Designing a minibinder against very short patch repair endonuclease

How can a small protein grip a surface where charged and nonpolar groups sit side by side? The target, bacterial very short patch repair endonuclease, presents a helix that mixes arginines and acidic residues with small and hydrophobic side chains, flanked by strands and a tryptophan-bearing loop. A binder must cover the nonpolar atoms while leaving the charges with partners or access to water.

Target sequence: MSETRSKRHPELVRDEATSKRLGRVRQRDTGPELIVRRMLHGLGGRYRRSSKKLPGSPDIVNWSRRWAVFVHGCFWHWHNDCGRASVPKRNRAFWLAKLNANRRRDCRVIADLEALGFRTMVLWECEIEERPLDVERKLSRFLARVAR

Starting binder, 91 residues: QKKETIIDLTKLSKKDKEKLKKAVEYAKKNGGKADVEGDELFLTYEKDGKKLPLYISKNGNVFLSEYEFPPIIAENATLEQTDNKLKVTVQ

The two are predicted to dock like this:
Amino acid sequence: MSETRSKRHPELVRDEATSKRLGRVRQRDTGPELIVRRMLHGLGGRYRRSSKKLPGSPDIVNWSRRWAVFVHGCFWHWHNDCGRASVPKRNRAFWLAKLNANRRRDCRVIADLEALGFRTMVLWECEIEERPLDVERKLSRFLARVAR
Amino acid sequence: QKKETIIDLTKLSKKDKEKLKKAVEYAKKNGGKADVEGDELFLTYEKDGKKLPLYISKNGNVFLSEYEFPPIIAENATLEQTDNKLKVTVQ
């Protein structure tokens, strides 16, 4: 049970308030990827860090069951209909080209992994942070599907 | 400025040609949205209310992901598919 987690205060990283506090902060960086890893541990999912030999170098992978989970930053991967993915007004042509190139690369990576027999899932940082129960349910269903 | 690209479909299976045909039809209904880079083609097609990418690699392989990606934003294009060729005309 005791789930002491190293940076066990994900909610503490939300110091958007201008109250500063504290300061030094932020050594308990709880990125969305760490949240997903914690979900995997709670669901009994086994995974390893990806080697550089897999397309896209997914950080969450299971080689023997051939599945991979990508945790996508909403801006960098240009999440559709997402407030975190607004294209900057300054240098807009550059950003549109960059974000479109990222979308093309994402398609190639997923296609290459699936051609290698991997099942894949993409999770977005916004849903991980804002709707973690929904993400956990999606991840649980994915793990059940790939366990066959 | 018109840009024409002809993608060779000879190596596609009949099943993959049918998937491509559905994606081409979806693109025509939505303003001909297609993205071409070299010999690669990126389309969006709709299944069960979800917009899914269809990617054709430079080797002529067709891939569909079961998970949504953001729709590909591309120039308007005219798409004409025959048995062994897909002609893409941009602008």
């Amino acid at each position: 049970m005791s789930e002491t987690r190293s940076k066990r205060h994900p909610e503490l990283v939300r110091d958007e308030a201008t109250s500063k506090r504290l300061g030094r902060v932020r050594q308990r960086d709880t990125g969305p990827e760490l949240i997903v890893r914690r979900m995997l541990h709670g669901l009994g999912g086994r995974y390893r860090r990806s080697s550089k030999k897999l397309p896209g170098s997914p950080d969450i992978v299971n080689w023997s069951r051939r599945w991979a989970v990508f945790v996508h930053g909403c801006f960098w991967h240009w999440h559709n209909d997402c407030g975190r993915a607004s294209v900057p007004k300054r240098n807009r042509a550059f950003w549109l080209a960059k974000l479109n190139a990222n979308r093309r690369r994402d398609c190639r990576v997923i296609a290459d992994l699936e051609a290698l027999g991997f099942r894949t899932m993409v999770l977005w940082e916004c849903e991980i942070e804002e709707r973690p129960l929904d993400v956990e349910r999606k991840l649980s269903r994915f793990l059940a599907r790939v366990a066959r | 400025q018109k840009k024409e690209t002809i993608i060779d479909l000879t190596k596609l299976s009949k099943k993959d040609k049918e998937k491509l045909k559905k994606a081409v039809e979806y693109a025509k209904k939505n303003g001909g949205k297609a993205d071409v880079e070299g010999d690669e083609l990126f389309l969006t097609y709709e299944k069960d209310g979800k917009k899914l990418p269809l990617y054709i690699s430079k080797n002529g392989n067709v891939f569909l992901s079961e998970y949504e990606f953001p729709p590909i934003i591309a120039e308007n294009a005219t798409l004409e598919q025959t048995d062994n060729k897909l002609k893409v005309t941009v602008q």

All structures and binding changes here come from a computer model's assessment of each variant, with nothing measured. Substitutions are always in the binder, and each variant is built on and compared with the running best, initially the starting design.

1. What does F63K do on the binder's fifth strand? The variant ranks worse. F63 rests against A111 on the target helix, whereas the lysine variant has no reliable docked arrangement. A flexible, charged side chain is probably a poor cover for alanine's methyl group.

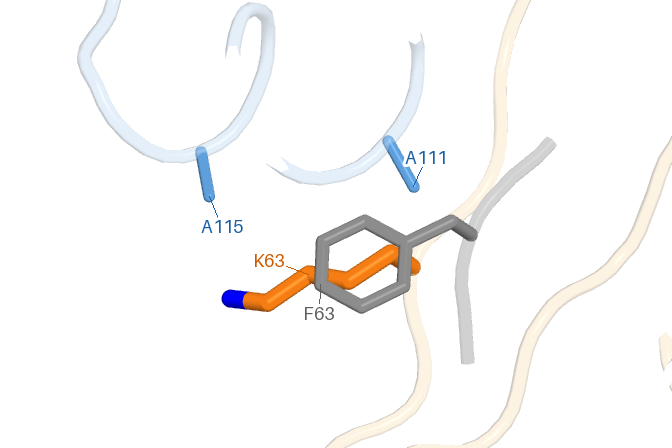
F63K near target A111 and A115, with the old side chain in gray, the new one in orange and target residues in blue. The close-ups each come from a single predicted structure, whose polar contacts are dashed; some don't hold up in repeat predictions, and the text doesn't count them.

2. How does Y55M fare on the fourth strand? Predicted affinity falls sharply. Y55 lies across target C107, R108 and A111, and with methionine the model cannot place the binder confidently. Methionine is hydrophobic, but it may lack the broad, rigid face needed to span this stretch of helix.

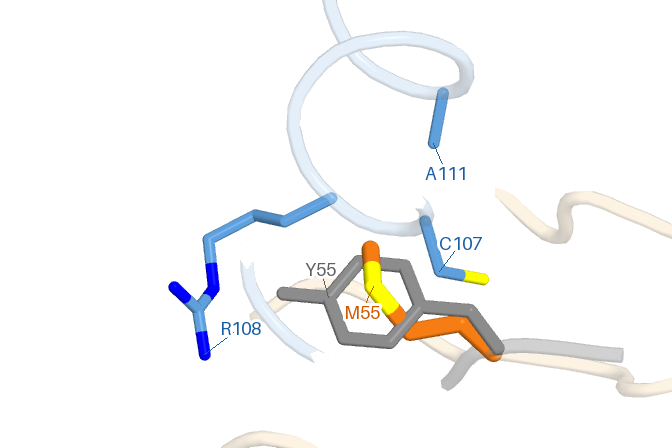
Y55M with target C107, R108 and A111.

3. What follows from P70G in the binder's interface loop? The predicted effect is negative. P70 nestles against target W78 and R103, while the glycine variant's position is uncertain. Glycine removes the ring's contact surface and frees the backbone, and either could matter.

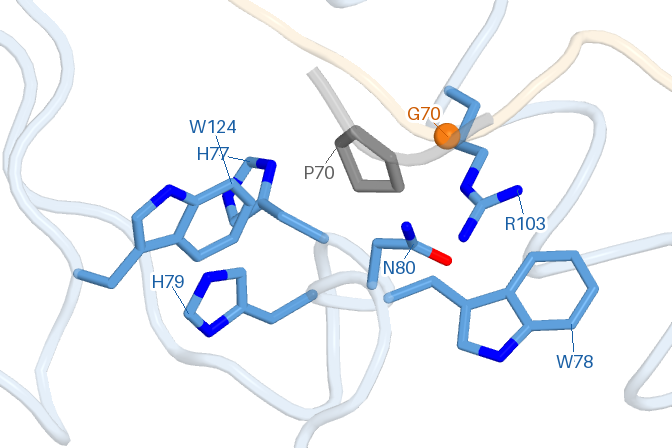
P70G with target H77, W78, H79, N80, R103 and W124.

4. How does the third strand respond to F42I? The modelled interface deteriorates badly. F42 presses on target R104 and C107, and isoleucine yields no dependable complex. An aromatic ring can lie along an arginine side chain, a fit that a shorter, branched residue may be unable to copy.

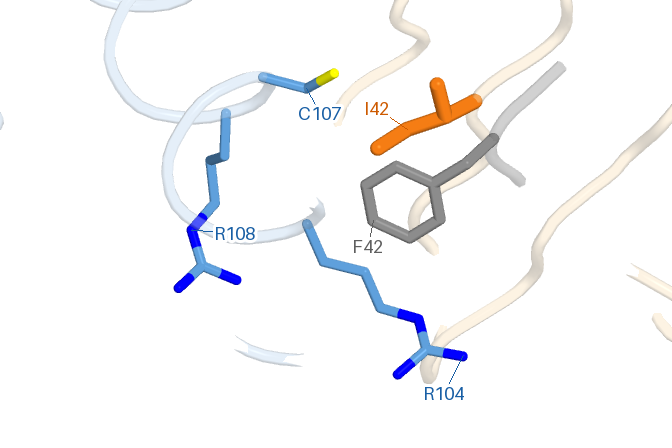
F42I with target R104, C107 and R108.

5. What happens with the loop pair E66D/P71K? The variant is predicted to bind much more weakly. Beforehand, E66 forms a salt bridge with target R145, and P71 touches target N80 while its backbone hydrogen-bonds to R103. Afterwards the docking is unresolved. A shorter acid or a lysine near an arginine could each be responsible, and the pair cannot separate them.

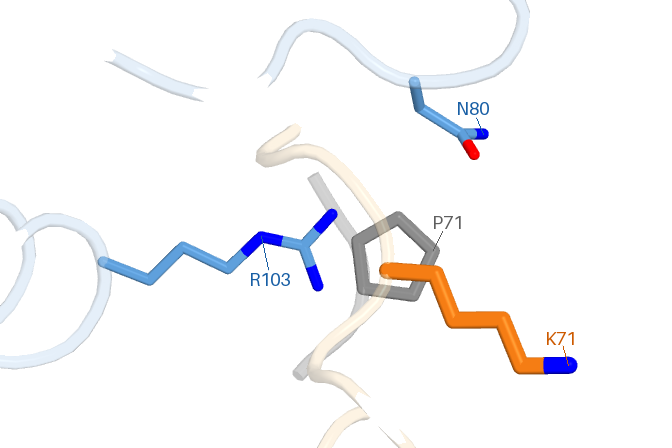
P71K near target N80 and R103, with the variant laid onto the earlier design's pose.

6. What is the effect of F63N/F69L, on the fifth strand and the loop? Predicted affinity rises. N63 keeps the contact with target A111 and adds a hydrogen bond to target E114. L69 sits against target C107 and V122, where F69 met D106, I110 and V122. Elsewhere, binder P53 reaches C107 and binder Y67 hydrogen-bonds to the backbone of target T120. The new polar bonds and the repacking may both help, so neither substitution earns the credit alone. Both enter the running best.

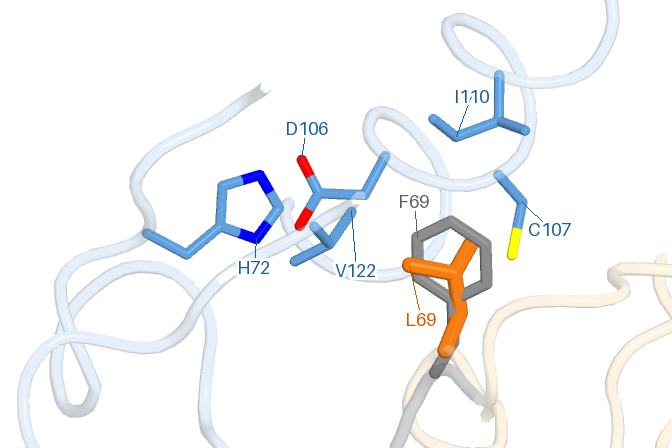
F69L with target H72, D106, C107, I110 and V122.

7. Where does N63K lead? It ranks far worse. The asparagine's contact with target A111 and hydrogen bond to E114 give way to an uncertain complex. Lysine might seem a natural partner for glutamate, but it has now lost ground in both backgrounds, suggesting that fit matters more here than opposite charge.

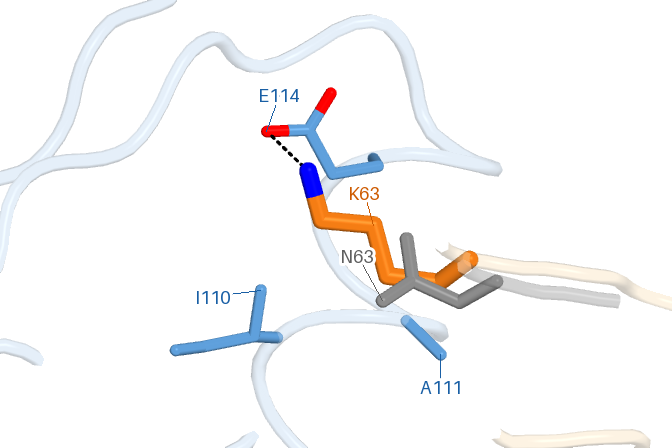
N63K with target I110, A111 and E114.

8. What does the loop make of P70L? The predicted effect is strongly negative. In the running best, P70 lies against target R103 and W124, and the leucine variant has no trustworthy placement. Since both glycine and a larger hydrophobic residue do worse, proline's compact shape and backbone restraint are probably what count.

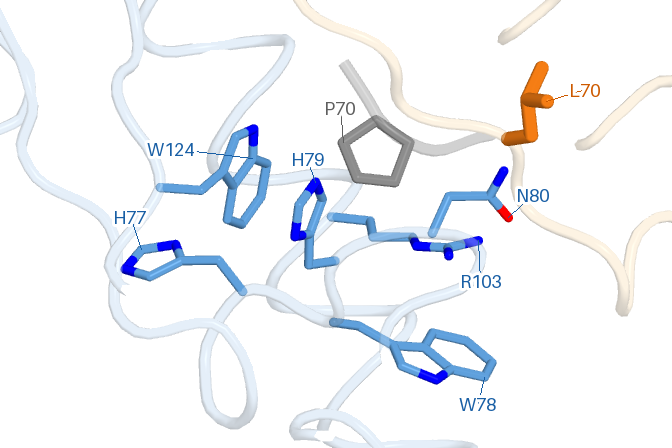
P70L with target H77, W78, H79, N80, R103 and W124.

9. Does E40D, on the third strand, make a difference? The modelled interface deteriorates. E40 both packs against target R108 and forms a salt bridge with it, while D40 keeps only the salt bridge. Glutamate's extra methylene seems to supply useful contact beyond the charge.

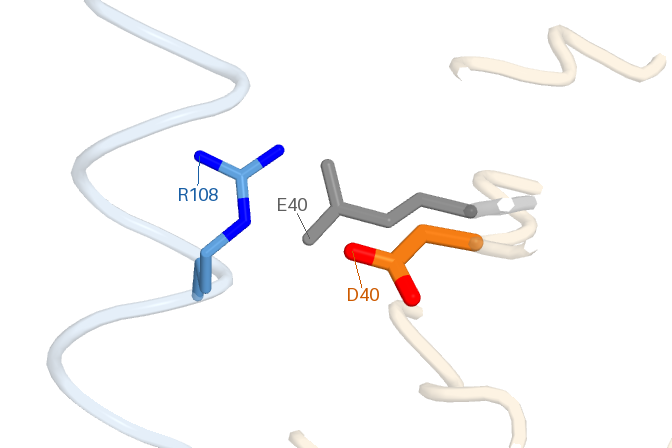
E40D with target R108.

10. How does Y55L compare with the running best? Predicted binding is much weaker. Y55 here covers target R108 and A111, and leucine leaves the binder without a well-defined position. As with methionine, hydrophobicity alone appears unable to replace the tyrosine.

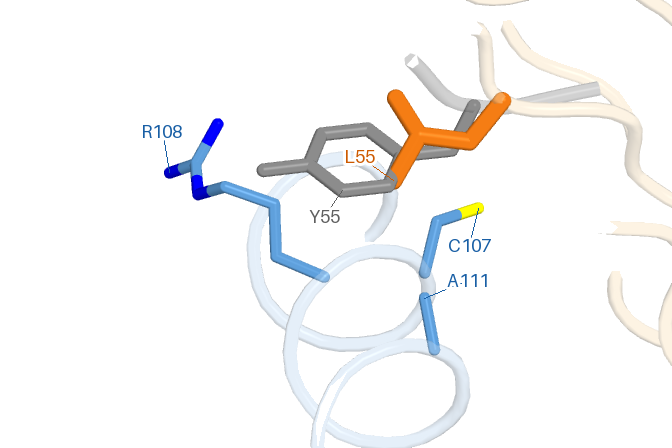
Y55L with target C107, R108 and A111.

11. What comes of D35Y on the second strand? The variant ranks better. D35 forms a salt bridge with target R104, whereas Y35 hydrogen-bonds to that arginine and packs against it. Binder F42 also gains contact with target R108, and Y55 with C107. The added packing plausibly outweighs both the lost charge pair and a new, potentially repulsive approach of binder E68 to target E127. Y35 is carried forward.

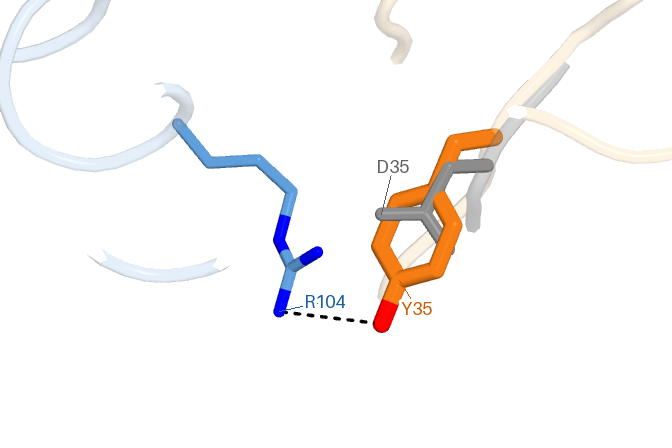
D35Y with target R104.

12. What does F42L/I73V do across the third strand and the loop? Predicted affinity drops steeply. F42 spans target R104, C107 and R108, while I73 touches target W78 and N100 and hydrogen-bonds to N100 through its backbone. The variant cannot be docked with confidence. Losing the ring would fit the F42I result, but valine's share is unknown.

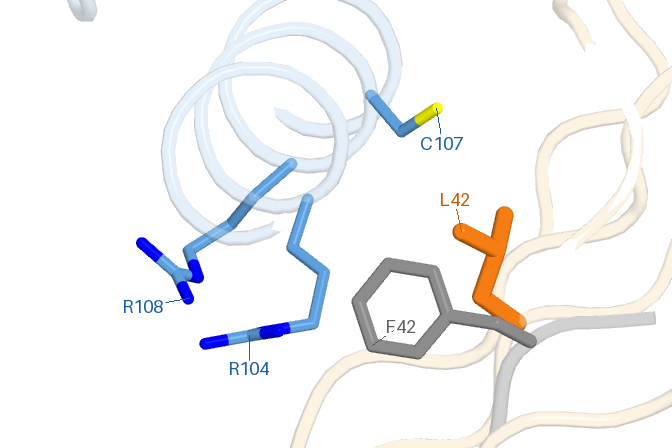
F42L with target R104, C107 and R108.

13. How does I73L fare by itself? Predicted affinity is essentially unchanged. Leucine keeps the packing and backbone hydrogen bond with target N100 but gives up isoleucine's contact with target W78, which therefore seems dispensable at this position. The running best retains I73.

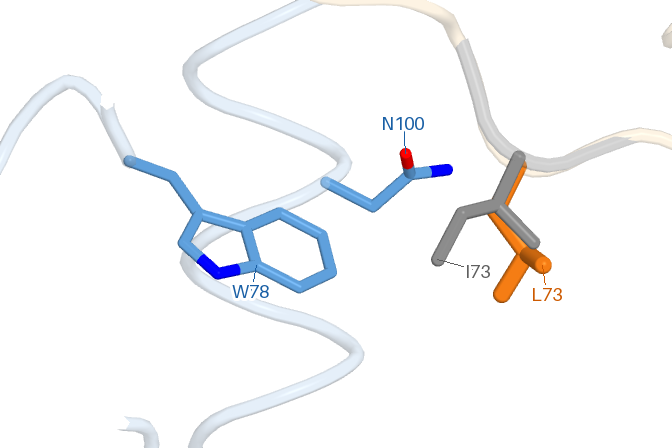
I73L with target W78 and N100.

14. What is the result of Y55K? The variant ranks far worse. Tyrosine's contacts with target C107, R108 and A111 are replaced by no credible binding arrangement. A positive charge beside R108 may add a penalty, but uncharged replacements also fare badly, so the missing aromatic side chain is the likelier common cause.

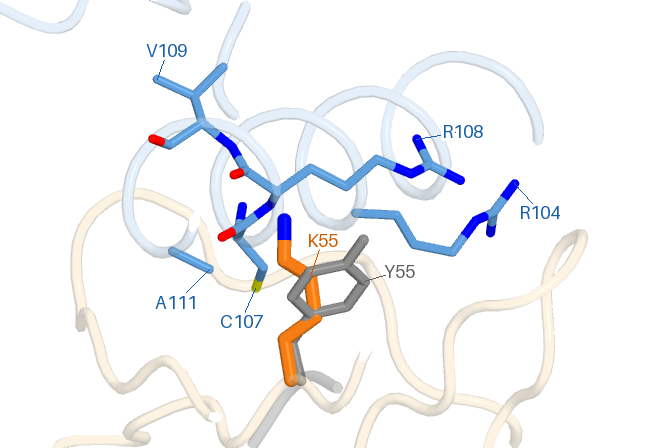
Y55K near target R104, C107, R108, V109 and A111, with the variant laid onto the earlier design's pose.

15. What does P53I bring to the fourth strand? The predicted effect is large and negative. Isoleucine touches target C107 just as proline does. However, binder Y55 loses C107, and binder E68 loses its backbone hydrogen bond to target W124 while moving away from target E127. These shifts do not clearly explain so large a decline, and proline may be shaping the strand.

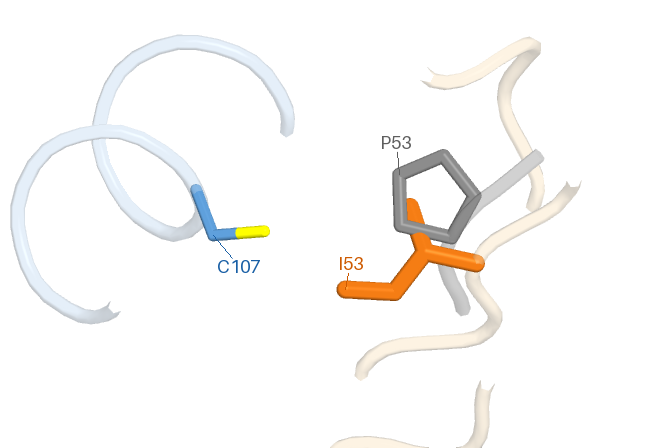
P53I near target C107, with the old binder laid onto the new pose.

16. How does Y67T play out in the loop? The modelled interface improves. Y67 packs against target I110, E114 and T120 and hydrogen-bonds to E114. T67 keeps the I110 contact and the E114 bond, and hydrogen-bonds to both the side chain and backbone of T120. Binder S65 also gains a bond to E114. Y55 and E68 lose the same contacts as with P53I, so those are apparently not decisive. The smaller residue probably allows a closer polar network, and T67 joins the running best.

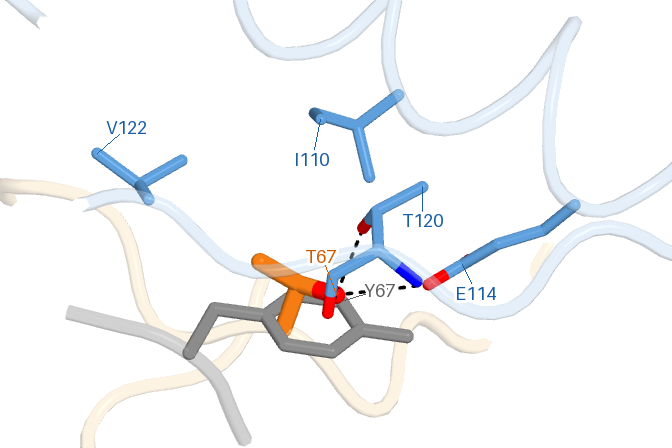
Y67T with target I110, E114, T120 and V122.

17. What happens in the same loop with L69V? The variant is predicted to bind more weakly. L69 now fits against target D106, C107 and I110, but valine only grazes the latter two. Contact with target N80 also passes from binder P70 to P71. Valine is probably too short to fill the space.

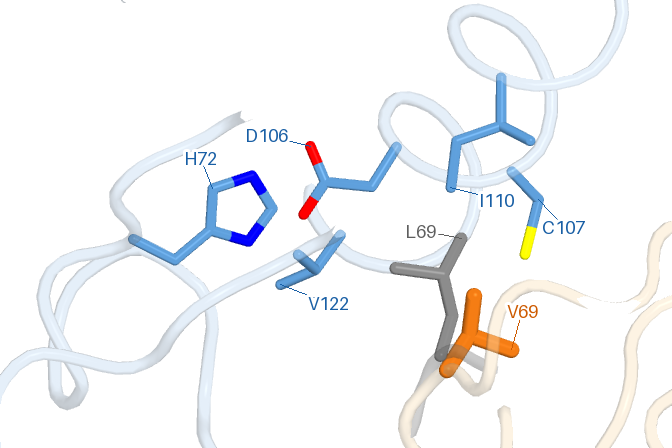
L69V with target H72, D106, C107, I110 and V122.

18. What does S65T do nearby? It ranks about level with the running best. Threonine preserves serine's hydrogen bond to target E114 and adds contact with target I110. Binder I72 reaches target C107, but binder T67 loses its E114 bond, and target N80 again switches from P70 to P71. Gains and losses may cancel, and S65 stays.

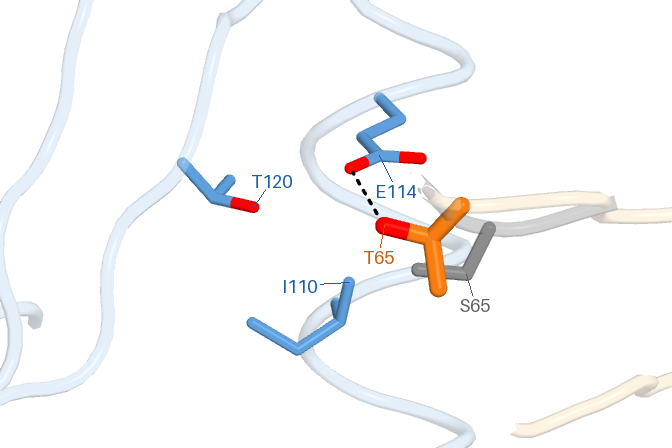
S65T with target I110, E114 and T120.

19. What is the outcome of L64N/P71L, on the fifth strand and the loop? Predicted affinity falls a long way. L64 has no consistent target contact, and N64 merely brushes target E114. L71 keeps proline's backbone hydrogen bond to target R103. Although binder T67 gains contact with target V122, both N63 and T67 lose their bonds to E114. That disruption may explain the decline, but it cannot be assigned to either substitution.

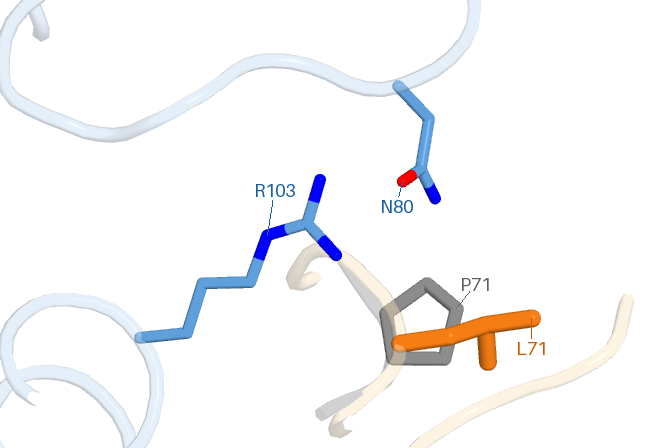
P71L with target N80 and R103.

The best design overall is variant 16, which carries D35Y/F63N/Y67T/F69L. It ranks far better than the start, and its interface is predicted with confidence.

Final sequence: QKKETIIDLTKLSKKDKEKLKKAVEYAKKNGGKAYVEGDELFLTYEKDGKKLPLYISKNGNVNLSETELPPIIAENATLEQTDNKLKVTVQ

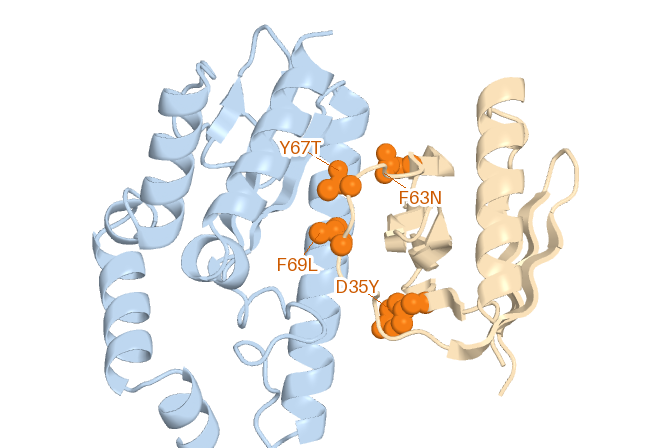
The whole final complex, with the target in pale blue, the binder in pale orange and side chains that differ from the start as orange spheres.

What does this target want from a binder? Along the target helix at R104, C107, R108 and A111, the predictions favor aromatic cover from binder Y35, F42 and Y55. Binder E37 and E40 supply salt bridges to the arginines, with glutamate preferred to aspartate at 40 and tyrosine to aspartate at 35. Around target E114 and T120, they favor small, neutral hydrogen-bonding side chains: asparagine at binder position 63, serine or threonine at 65, and threonine at 67.

The rest of the binder's loop does best in the models with leucine at 69 against target D106, C107 and I110, proline at 70 against N80, R103 and W124, and isoleucine or leucine at 73 against N100. The predictions also favor keeping binder P53 and, less certainly, P71, which is only ever changed alongside another residue. They argue against lysine at 63 or 55, nonaromatic replacements at 42 or 55, valine at 69, and glycine or leucine at 70.